# A nanobody against a bacterial class I SAM-dependent methyltransferase

The target is a bacterial class I SAM-dependent methyltransferase, possibly a single domain of it.

Target sequence: MQEVIVDLERAKFFDELSGRWDNNGPSPEADVVLTFLRKLNIDSNKNVLDVGTGTGMLVPHIFSFHPARLIAMDLSACMLGKFREKHSSRFSAKLEILQGDVHSLNLPDATVDIAICNGVYPHFYDKLLALSQLRRVLKKGGILAVNHFAGREFVNSIHGSSSHDLIRRDLLDPAMMVSETIAGCGFHVQEWRDDATEYYLIAEKI

Starting nanobody: EVQLVESGGGLVQAGGSLRLSCVASGIDFNLLVAAWYRQPPGNERDWVATIALDGPNPADSVKGRFTVSRDNAKNTLYLQMNSLEPEDTATYYCWDYFRRIWGQGTLVTVSS

In silico complex, binder last:
Amino acid sequence: MQEVIVDLERAKFFDELSGRWDNNGPSPEADVVLTFLRKLNIDSNKNVLDVGTGTGMLVPHIFSFHPARLIAMDLSACMLGKFREKHSSRFSAKLEILQGDVHSLNLPDATVDIAICNGVYPHFYDKLLALSQLRRVLKKGGILAVNHFAGREFVNSIHGSSSHDLIRRDLLDPAMMVSETIAGCGFHVQEWRDDATEYYLIAEKI
Amino acid sequence: EVQLVESGGGLVQAGGSLRLSCVASGIDFNLLVAAWYRQPPGNERDWVATIALDGPNPADSVKGRFTVSRDNAKNTLYLQMNSLEPEDTATYYCWDYFRRIWGQGTLVTVSS
């Protein structure tokens, strides 16, 4: 392993899960994904970081906005193996794949315009450290997005029913509380939603 | 193609019971992750219960009264609703997590 992986237990869990990840069905309907991504103002001047990319569910949708660059990052080497099988040949010119841990990002300061944490935020074992790393790599005025394409209670019911102790404790807090945490880390929270079927926050680095 | 079809709704008196069904097709049923939601008249949808690979998880508001189960031979998920109260009146929906697909819903009306 060439990069520092701080959260080895979750890395092992997601390595084991990768064999079943796509077998439970494809990503959400395209219009659901695109409606969320439109909020982020992705365009040809933007470098995008996809944190916790998994097998790359967002990747073709992000590229439909023609970003300058997409960095797809995941903790799990096995997830990224399946990611490469699905996407590398189609998007290789502007796509960079990074195995890494959000708690210790191997990316230079102020290199990304938009960081997307889709389906990953509750798995950050140290949210303040993860947010400080995300703030570091974001440019001033850059956008941090946290999203799940599902309601908080549903997400928590899935994690709470896991056979793995660490995943059982990976619960989403109410978005209002998460917005306060994000704001305390040097962001201005522009919008959040926490209802039965949607959970997201969009914030700008100050 | 994935389809979810709910049935079993109807009119019931307070204190009564109903069993709702959600027939799932187009997926490996043993790997299904799904939830029951409900939408009371004039209100937003509320999460009711989830069934996942590790079993069911009902919301606190219905715990002890509602039970989620599955019948793999019939590709069907069930919501057994006991001790129904007028505030349980809603359209009940089955929802597939991985595809974010809803069924059409089945109306439950609980009269006082």
């Amino acid at each position: 392993m060439q990069e520092v992986i701080v959260d080895l237990e979750r890395a092992k869990f997601f390595d084991e899960l990768s064999g079943r990840w796509d077998n439970n069905g494809p990503s959400p309907e395209a219009d659901v994904v695109l409606t969320f991504l439109r909020k982020l103002n992705i365009d040809s001047n933007k470098n995008v970081l996809d944190v916790g990319t998994g097998t790359g569910m967002l990747v073709p949708h992000i590229f439909s906005f023609h970003p300058a660059r997409l960095i797809a990052m995941d903790l799990s080497a096995c997830m990224l193996g399946k990611f490469r099988e699905k996407h590398s040949s189609r998007f290789s010119a502007k796509l960079e794949i990074l195995q890494g841990d959000v708690h210790s990002l191997n990316l230079p300061d102020a290199t990304v315009d938009i960081a997307i944490c889709n389906g990953v935020y509750p798995h950050f074992y140290d949210k303040l450290l993860a947010l400080s790393q995300l703030r570091r790599v974001l440019k001033k005025g850059g956008i941090l997005a946290v999203n799940h394409f599902a309601g908080r209670e549903f997400v928590n019911s899935i994690h709470g029913s896991s056979s793995h102790d660490l995943i059982r404790r990976d619960l989403l807090d109410p978005a209002m509380m998460v917005s306060e945490t994000i704001a305390g880390c040097g962001f201005h929270v522009q919008e959040w939603r926490d209802d039965a079927t949607e959970y997201y926050l969009i914030a700008e680095k100050i | 193609e994935v389809q979810l079809v709910e049935s079993g709704g109807g009119l019931v008196q307070a204190g009564g019971s109903l069993r709702l069904s959600c027939v799932a097709s187009g997926i490996d049923f043993n790997l299904l992750v799904a939830a029951w939601y409900r939408q009371p008249p004039g209100n937003e949808r509320d999460w009711v219960a989830t069934i996942a690979l590790d079993g069911p998880n009902p919301a606190d508001s219905v715990k002890g009264r509602f039970t989620v189960s599955r019948d793999n031979a019939k590709n069907t998920l069930y919501l057994q609703m006991n001790s129904l109260e007028p505030e349980d009146t809603a359209t009940y929906y089955c929802w597939d997590y991985f595809r974010r697909i809803w069924g059409q819903g089945t109306l439950v009306t609980v009269s006082s």

Residues are numbered sequentially along each chain, not by an antibody convention. All structures and effects on binding are computed predictions, not measurements.

The starting binder sits against a target helix, gathering V33, A35, T50, W95 and Y97 around the target's F154. Its CDR3 also reaches the target loop from N24 to P28, while framework residues Y37 and W102 meet the target's A196 and T197. Each step modifies the incumbent, the best design so far.

## 1. Y97A

The binder's Y97, in CDR3, rests against the target's F154. With Y97A, predicted affinity falls. The model finds no reliable pose, so new contacts cannot be read, but a methyl group probably cannot cover the surface that the ring does.

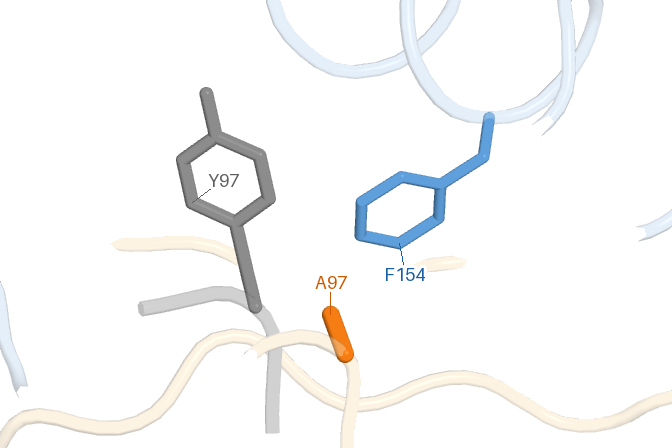
Y97A beside target F154, with the old side chain gray, the new one orange and target residues blue. Here and below, any dashes link polar atoms that lie close in one sampled model; the text goes by what most predictions agree on, which may be fewer bonds.

## 2. W95K

W95, also in CDR3, lies against the target's A150 and F154. Versus the incumbent, the W95K variant is probably the weaker binder. Its placement is uncertain; a flexible, charged chain is plausibly a poor substitute for a broad ring on this nonpolar patch.

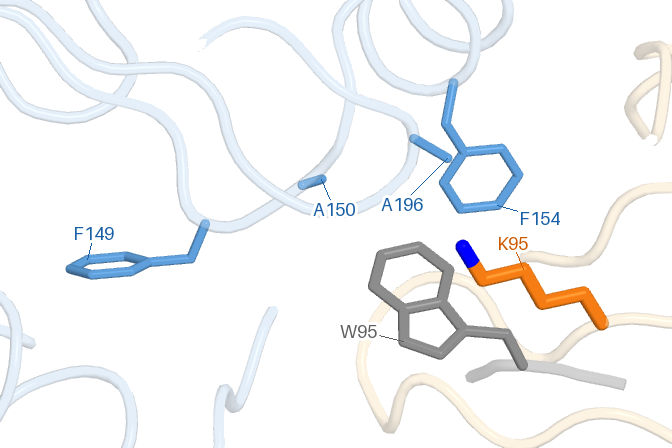
W95K with target F149, A150, F154 and A196.

## 3. A34E

A34, in CDR1, only grazes the target's F154. Should A34E be made, recognition is expected to deteriorate. No dependable pose emerges. This position usually faces a nanobody's core, where a carboxylate could disturb the fold.

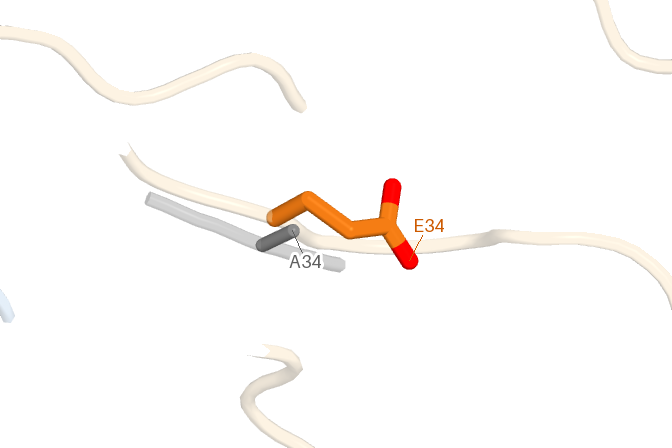
A34E laid onto the earlier design's pose, with no target residue near enough to draw.

## 4. W95Y

This replacement puts a smaller aromatic residue where the binder's W95 meets the target's A150 and F154. With W95Y, computed affinity drops, and the pose is again unresolved. Together with the lysine result, this suggests that the site needs tryptophan's size and shape.

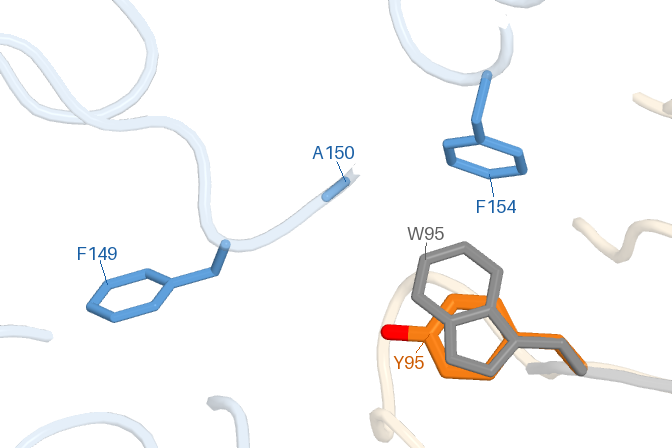
W95Y laid onto the earlier design's pose, near target F149, A150 and F154.

## 5. R100H

R100, in CDR3, touches the target's P28 and F149 and hydrogen-bonds to the backbone of H148 and F149. The R100H variant is predicted to be much the stronger binder, and becomes the incumbent.

Histidine keeps both packing partners and the bond to F149, giving up the bond to H148. The binder's Y97 gains the target's P26, while T50, D54 and R99 each lose a contact. A compact ring may fit here better than a long cation, though the contacts do not explain so large a gain.

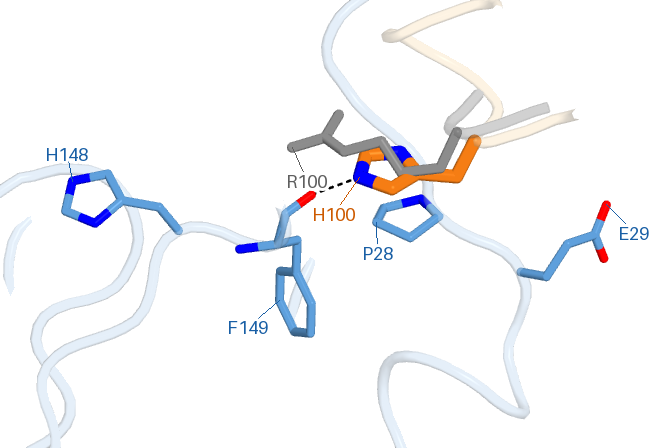
R100H with target P28, E29, H148 and F149.

## 6. F98P

F98, in CDR3, lies along the target's N24, G25 and P26 and shares a backbone hydrogen bond with S27. Should F98P be made, predicted recognition continues essentially unaltered, and the incumbent stays. Proline only brushes the target's N23, P26 and S27, so the phenyl ring apparently contributes little overall.

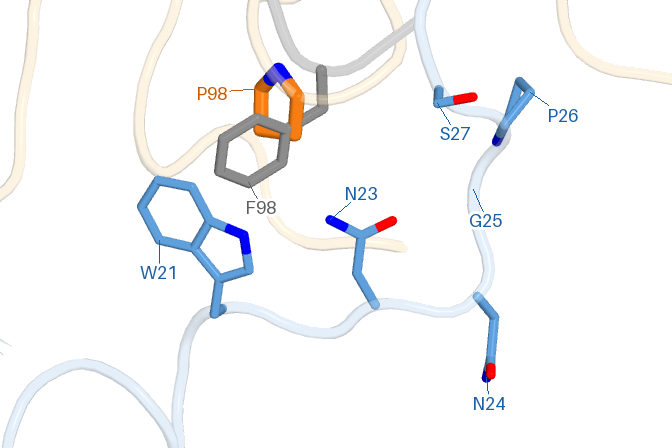
F98P beside target W21 and N23 through S27.

## 7. T50S and I101Y

T50, in CDR2, touches the target's F154 and hydrogen-bonds to S157; I101, in CDR3, skims the target's E29. With T50S and I101Y, modelled affinity falls.

Serine preserves both interactions, tyrosine finds no lasting partner, and the binder's Y37 gains the target's T197. These contacts do not account for the loss, and either replacement could be responsible.

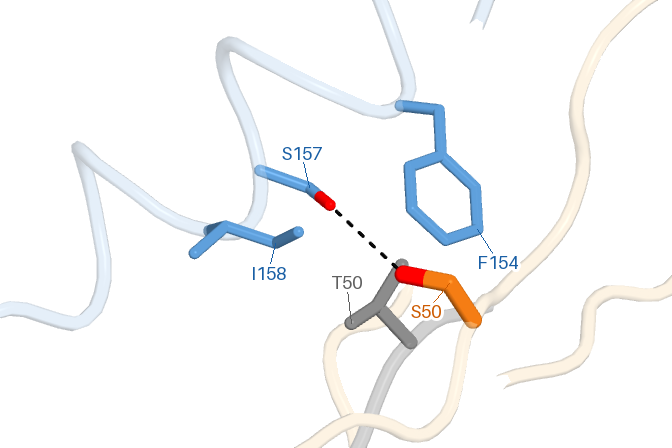
T50S with target F154, S157 and I158.

## 8. Y97F

The binder's Y97 now spans the target's P26 and F154. Against the incumbent, the Y97F variant is probably the weaker binder.

Phenylalanine keeps both partners and adds the target's P28, F149 and A150, while the binder's F98 shifts from P26 toward S27 and E29. The hydroxyl seems to matter for a reason the contacts do not reveal. Touching more residues need not improve a design.

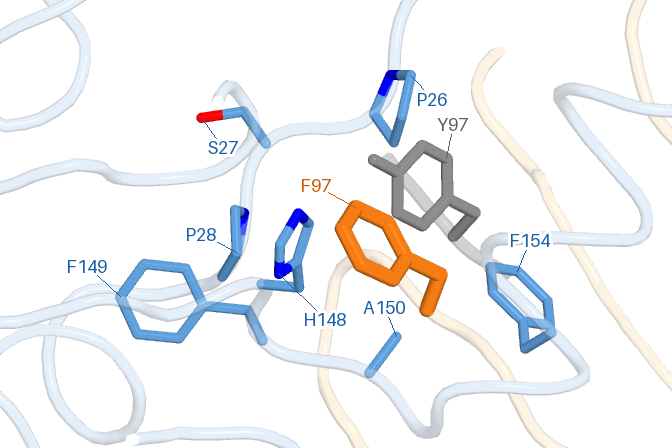
Y97F among target P26 through P28, H148 through A150, and F154.

## 9. L32D and Y97K

L32, in CDR1, has no regular target partner, whereas Y97 contacts the target's P26 and F154. Should L32D and Y97K be made, recognition is expected to deteriorate sharply. The variant has no trustworthy pose. Trading the ring for a charge beside nonpolar residues is a plausible cause, but the aspartate may contribute too.

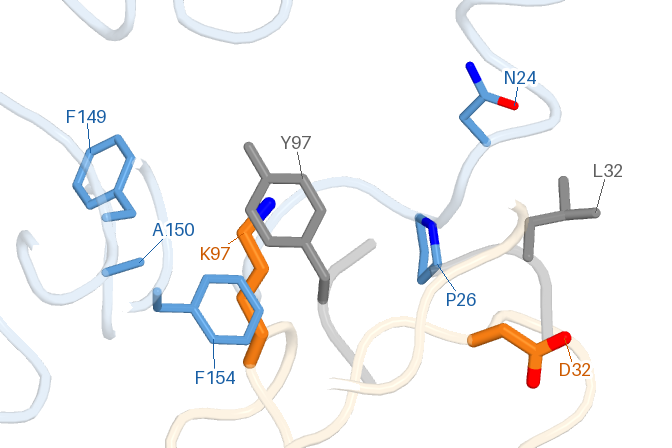
Y97K and L32D with target N24, P26, F149, A150 and F154.

## 10. F98W

The binder's F98 still covers the target's N24 through P26, with its backbone bonded to S27. With F98W, predicted affinity declines.

Tryptophan reaches the target's W21 and keeps P26 but loses the other interactions. The binder's Y97 also leaves P26, although T50 gains the target's I158. The larger ring probably prevents CDR3 from settling closely against the loop.

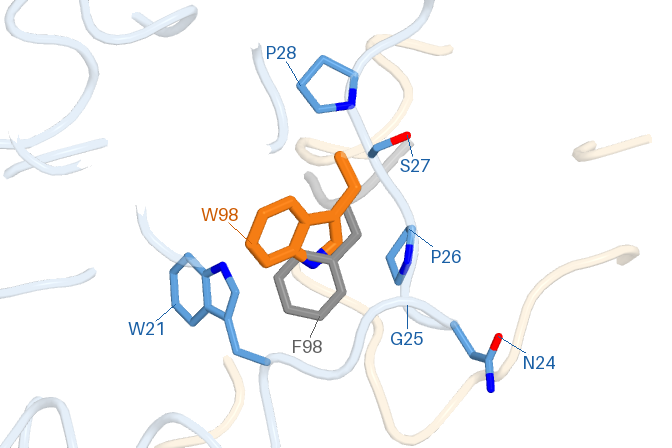
F98W beside target W21 and N24 through P28.

## 11. F98H

Here a smaller, polar ring replaces the binder's F98, which contacts the target's N24 through S27. Versus the incumbent, the F98H variant is probably the stronger binder, and it takes over.

Histidine rests on the target's P26 and hydrogen-bonds to its backbone, while the backbone pairing moves from S27 to E29. The binder's R99 forms a salt bridge with E29, and Y97 gains the target's P28 and F149. The benefit likely comes from this reseating of CDR3 as a whole.

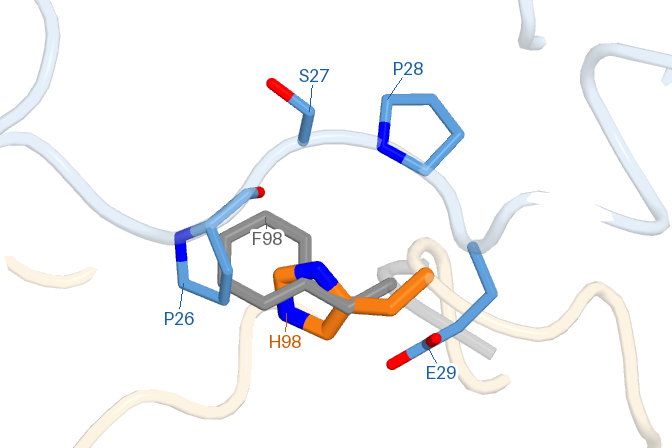
F98H with target P26 through E29, the old binder laid onto the new pose.

## 12. T50I

The binder's T50 combines packing against the target's F154 with a hydrogen bond to S157. Should T50I be made, computed recognition deteriorates greatly.

Isoleucine touches the target's F154 and I158 but cannot bond to S157. New contacts from the binder's V33 to P26 and from W102 to A196 do not compensate. The site probably needs a small side chain bearing a hydroxyl.

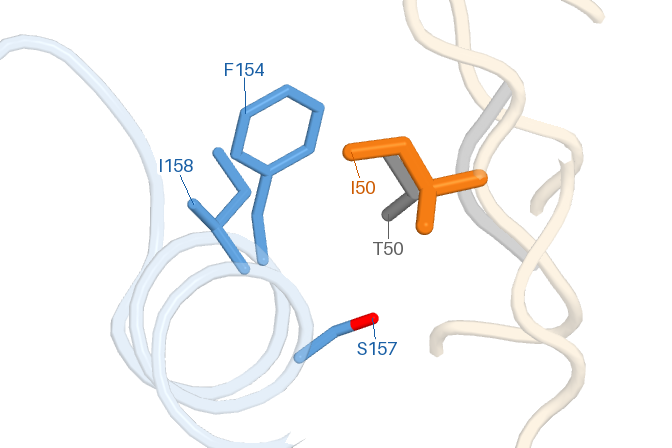
T50I with target F154, S157 and I158.

## 13. A52P and H98P

A52, in CDR2, lightly touches the target's I158; H98 engages the target's P26 and E29. With A52P and H98P, predicted affinity falls steeply.

P52 grazes the target's S161, and P98 moves to N24, its backbone pairing with S27. Despite gains elsewhere, the binder's W95 loses T197, and Y97 loses P28 and F149. CDR3 appears to slip from its seat, but neither proline can be singled out.

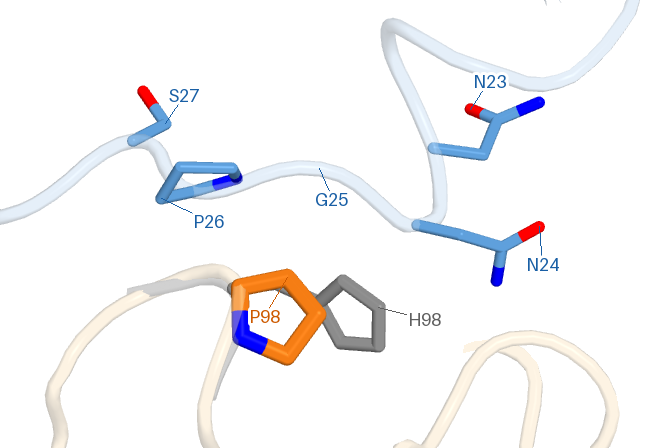
H98P with target N23 through S27, the old binder laid onto the new pose.

## 14. T50H and L53Y

In CDR2, T50 contacts the target's F154 and S157, and L53 leans on the target's N24. The variant carrying T50H and L53Y is predicted to bind far more weakly than the incumbent.

H50 keeps F154 but loses the S157 bond, and Y53 adds the target's G25. The binder's W47 gains F154, while H100 loses F149. The missing bond echoes T50I, although the tyrosine's share is unknown.

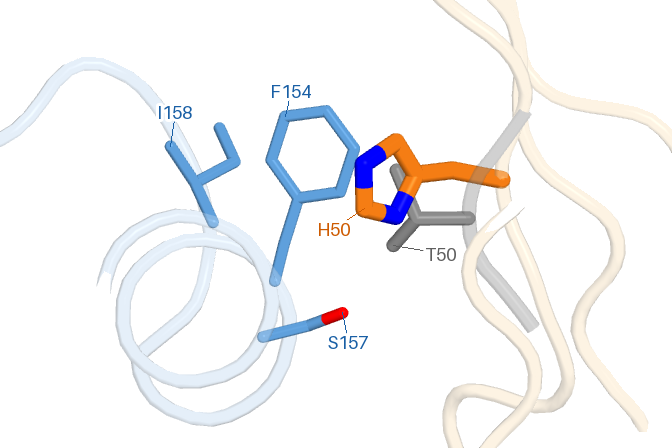
T50H with target F154, S157 and I158.

## 15. L53M

The binder's L53 has the target's N24 as its partner. Should L53M be made, recognition is expected to stay about the same, and the incumbent remains. Methionine makes the same contact, suggesting that either medium-sized nonpolar chain serves.

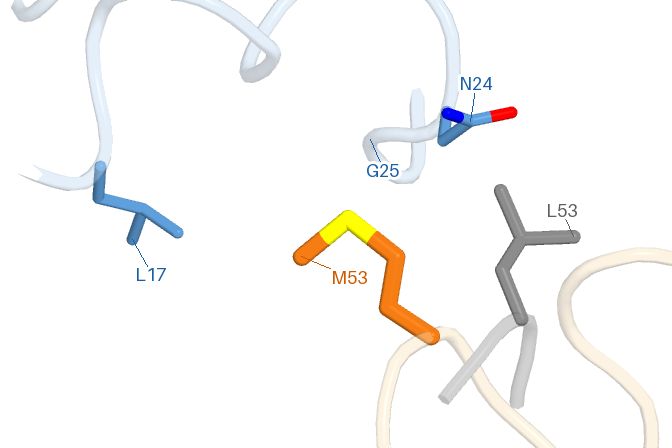
L53M near target L17, N24 and G25, the old binder laid onto the new pose.

## 16. F29A and H98P

The binder's F29, in CDR1, makes no sustained target contact, while H98 touches the target's P26 and hydrogen-bonds to the backbone of P26 and E29. With F29A and H98P, predicted affinity rises, and the variant becomes the incumbent.

A29 also stays clear of the target. P98 loses the hydrogen bond to P26 but keeps the packing and the backbone bond to E29, unlike in step 13. The binder's L32 and V33 gain the target's P26, and L53 gains G25. Removing the phenyl ring may let CDR1 shift, and proline may stiffen CDR3, but their effects cannot be separated.

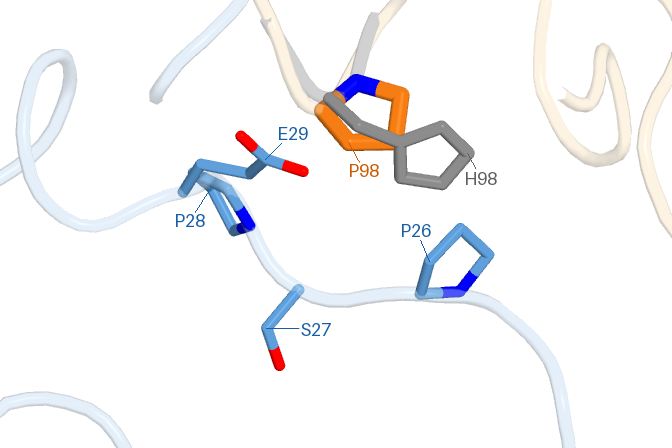
H98P with target P26 through E29.

## What the target wants

The best design carries F29A, F98P (by way of histidine) and R100H. It is predicted to bind far better than the start, with a confidently modelled interface.

Final nanobody: EVQLVESGGGLVQAGGSLRLSCVASGIDANLLVAAWYRQPPGNERDWVATIALDGPNPADSVKGRFTVSRDNAKNTLYLQMNSLEPEDTATYYCWDYPRHIWGQGTLVTVSS

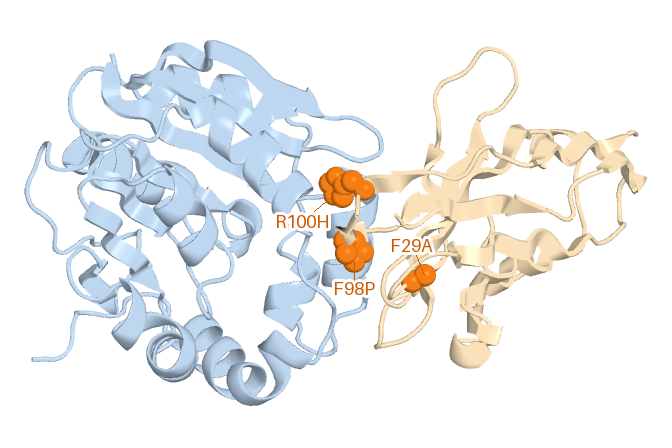
The final complex, with the target pale blue, the binder pale orange and side chains differing from the start as orange spheres.

The predictions favor keeping the binder's W95 and Y97 as large aromatics against the target's A150 and F154, and T50 as a small hydroxyl-bearing partner for the target's S157. They prefer histidine to arginine at binder position 100, beside the target's F149. At position 98 they favor histidine, or proline together with F29A, in a pose where the backbone and neighboring R99 both engage the target's E29. Leucine or methionine suits position 53. The binder's Y37, W47 and W102 complete the interface, though none is tested.

They disfavor smaller or charged side chains at binder positions 95 and 97, even the loss of Y97's hydroxyl, along with added bulk at 50, tryptophan at 98 and glutamate at 34.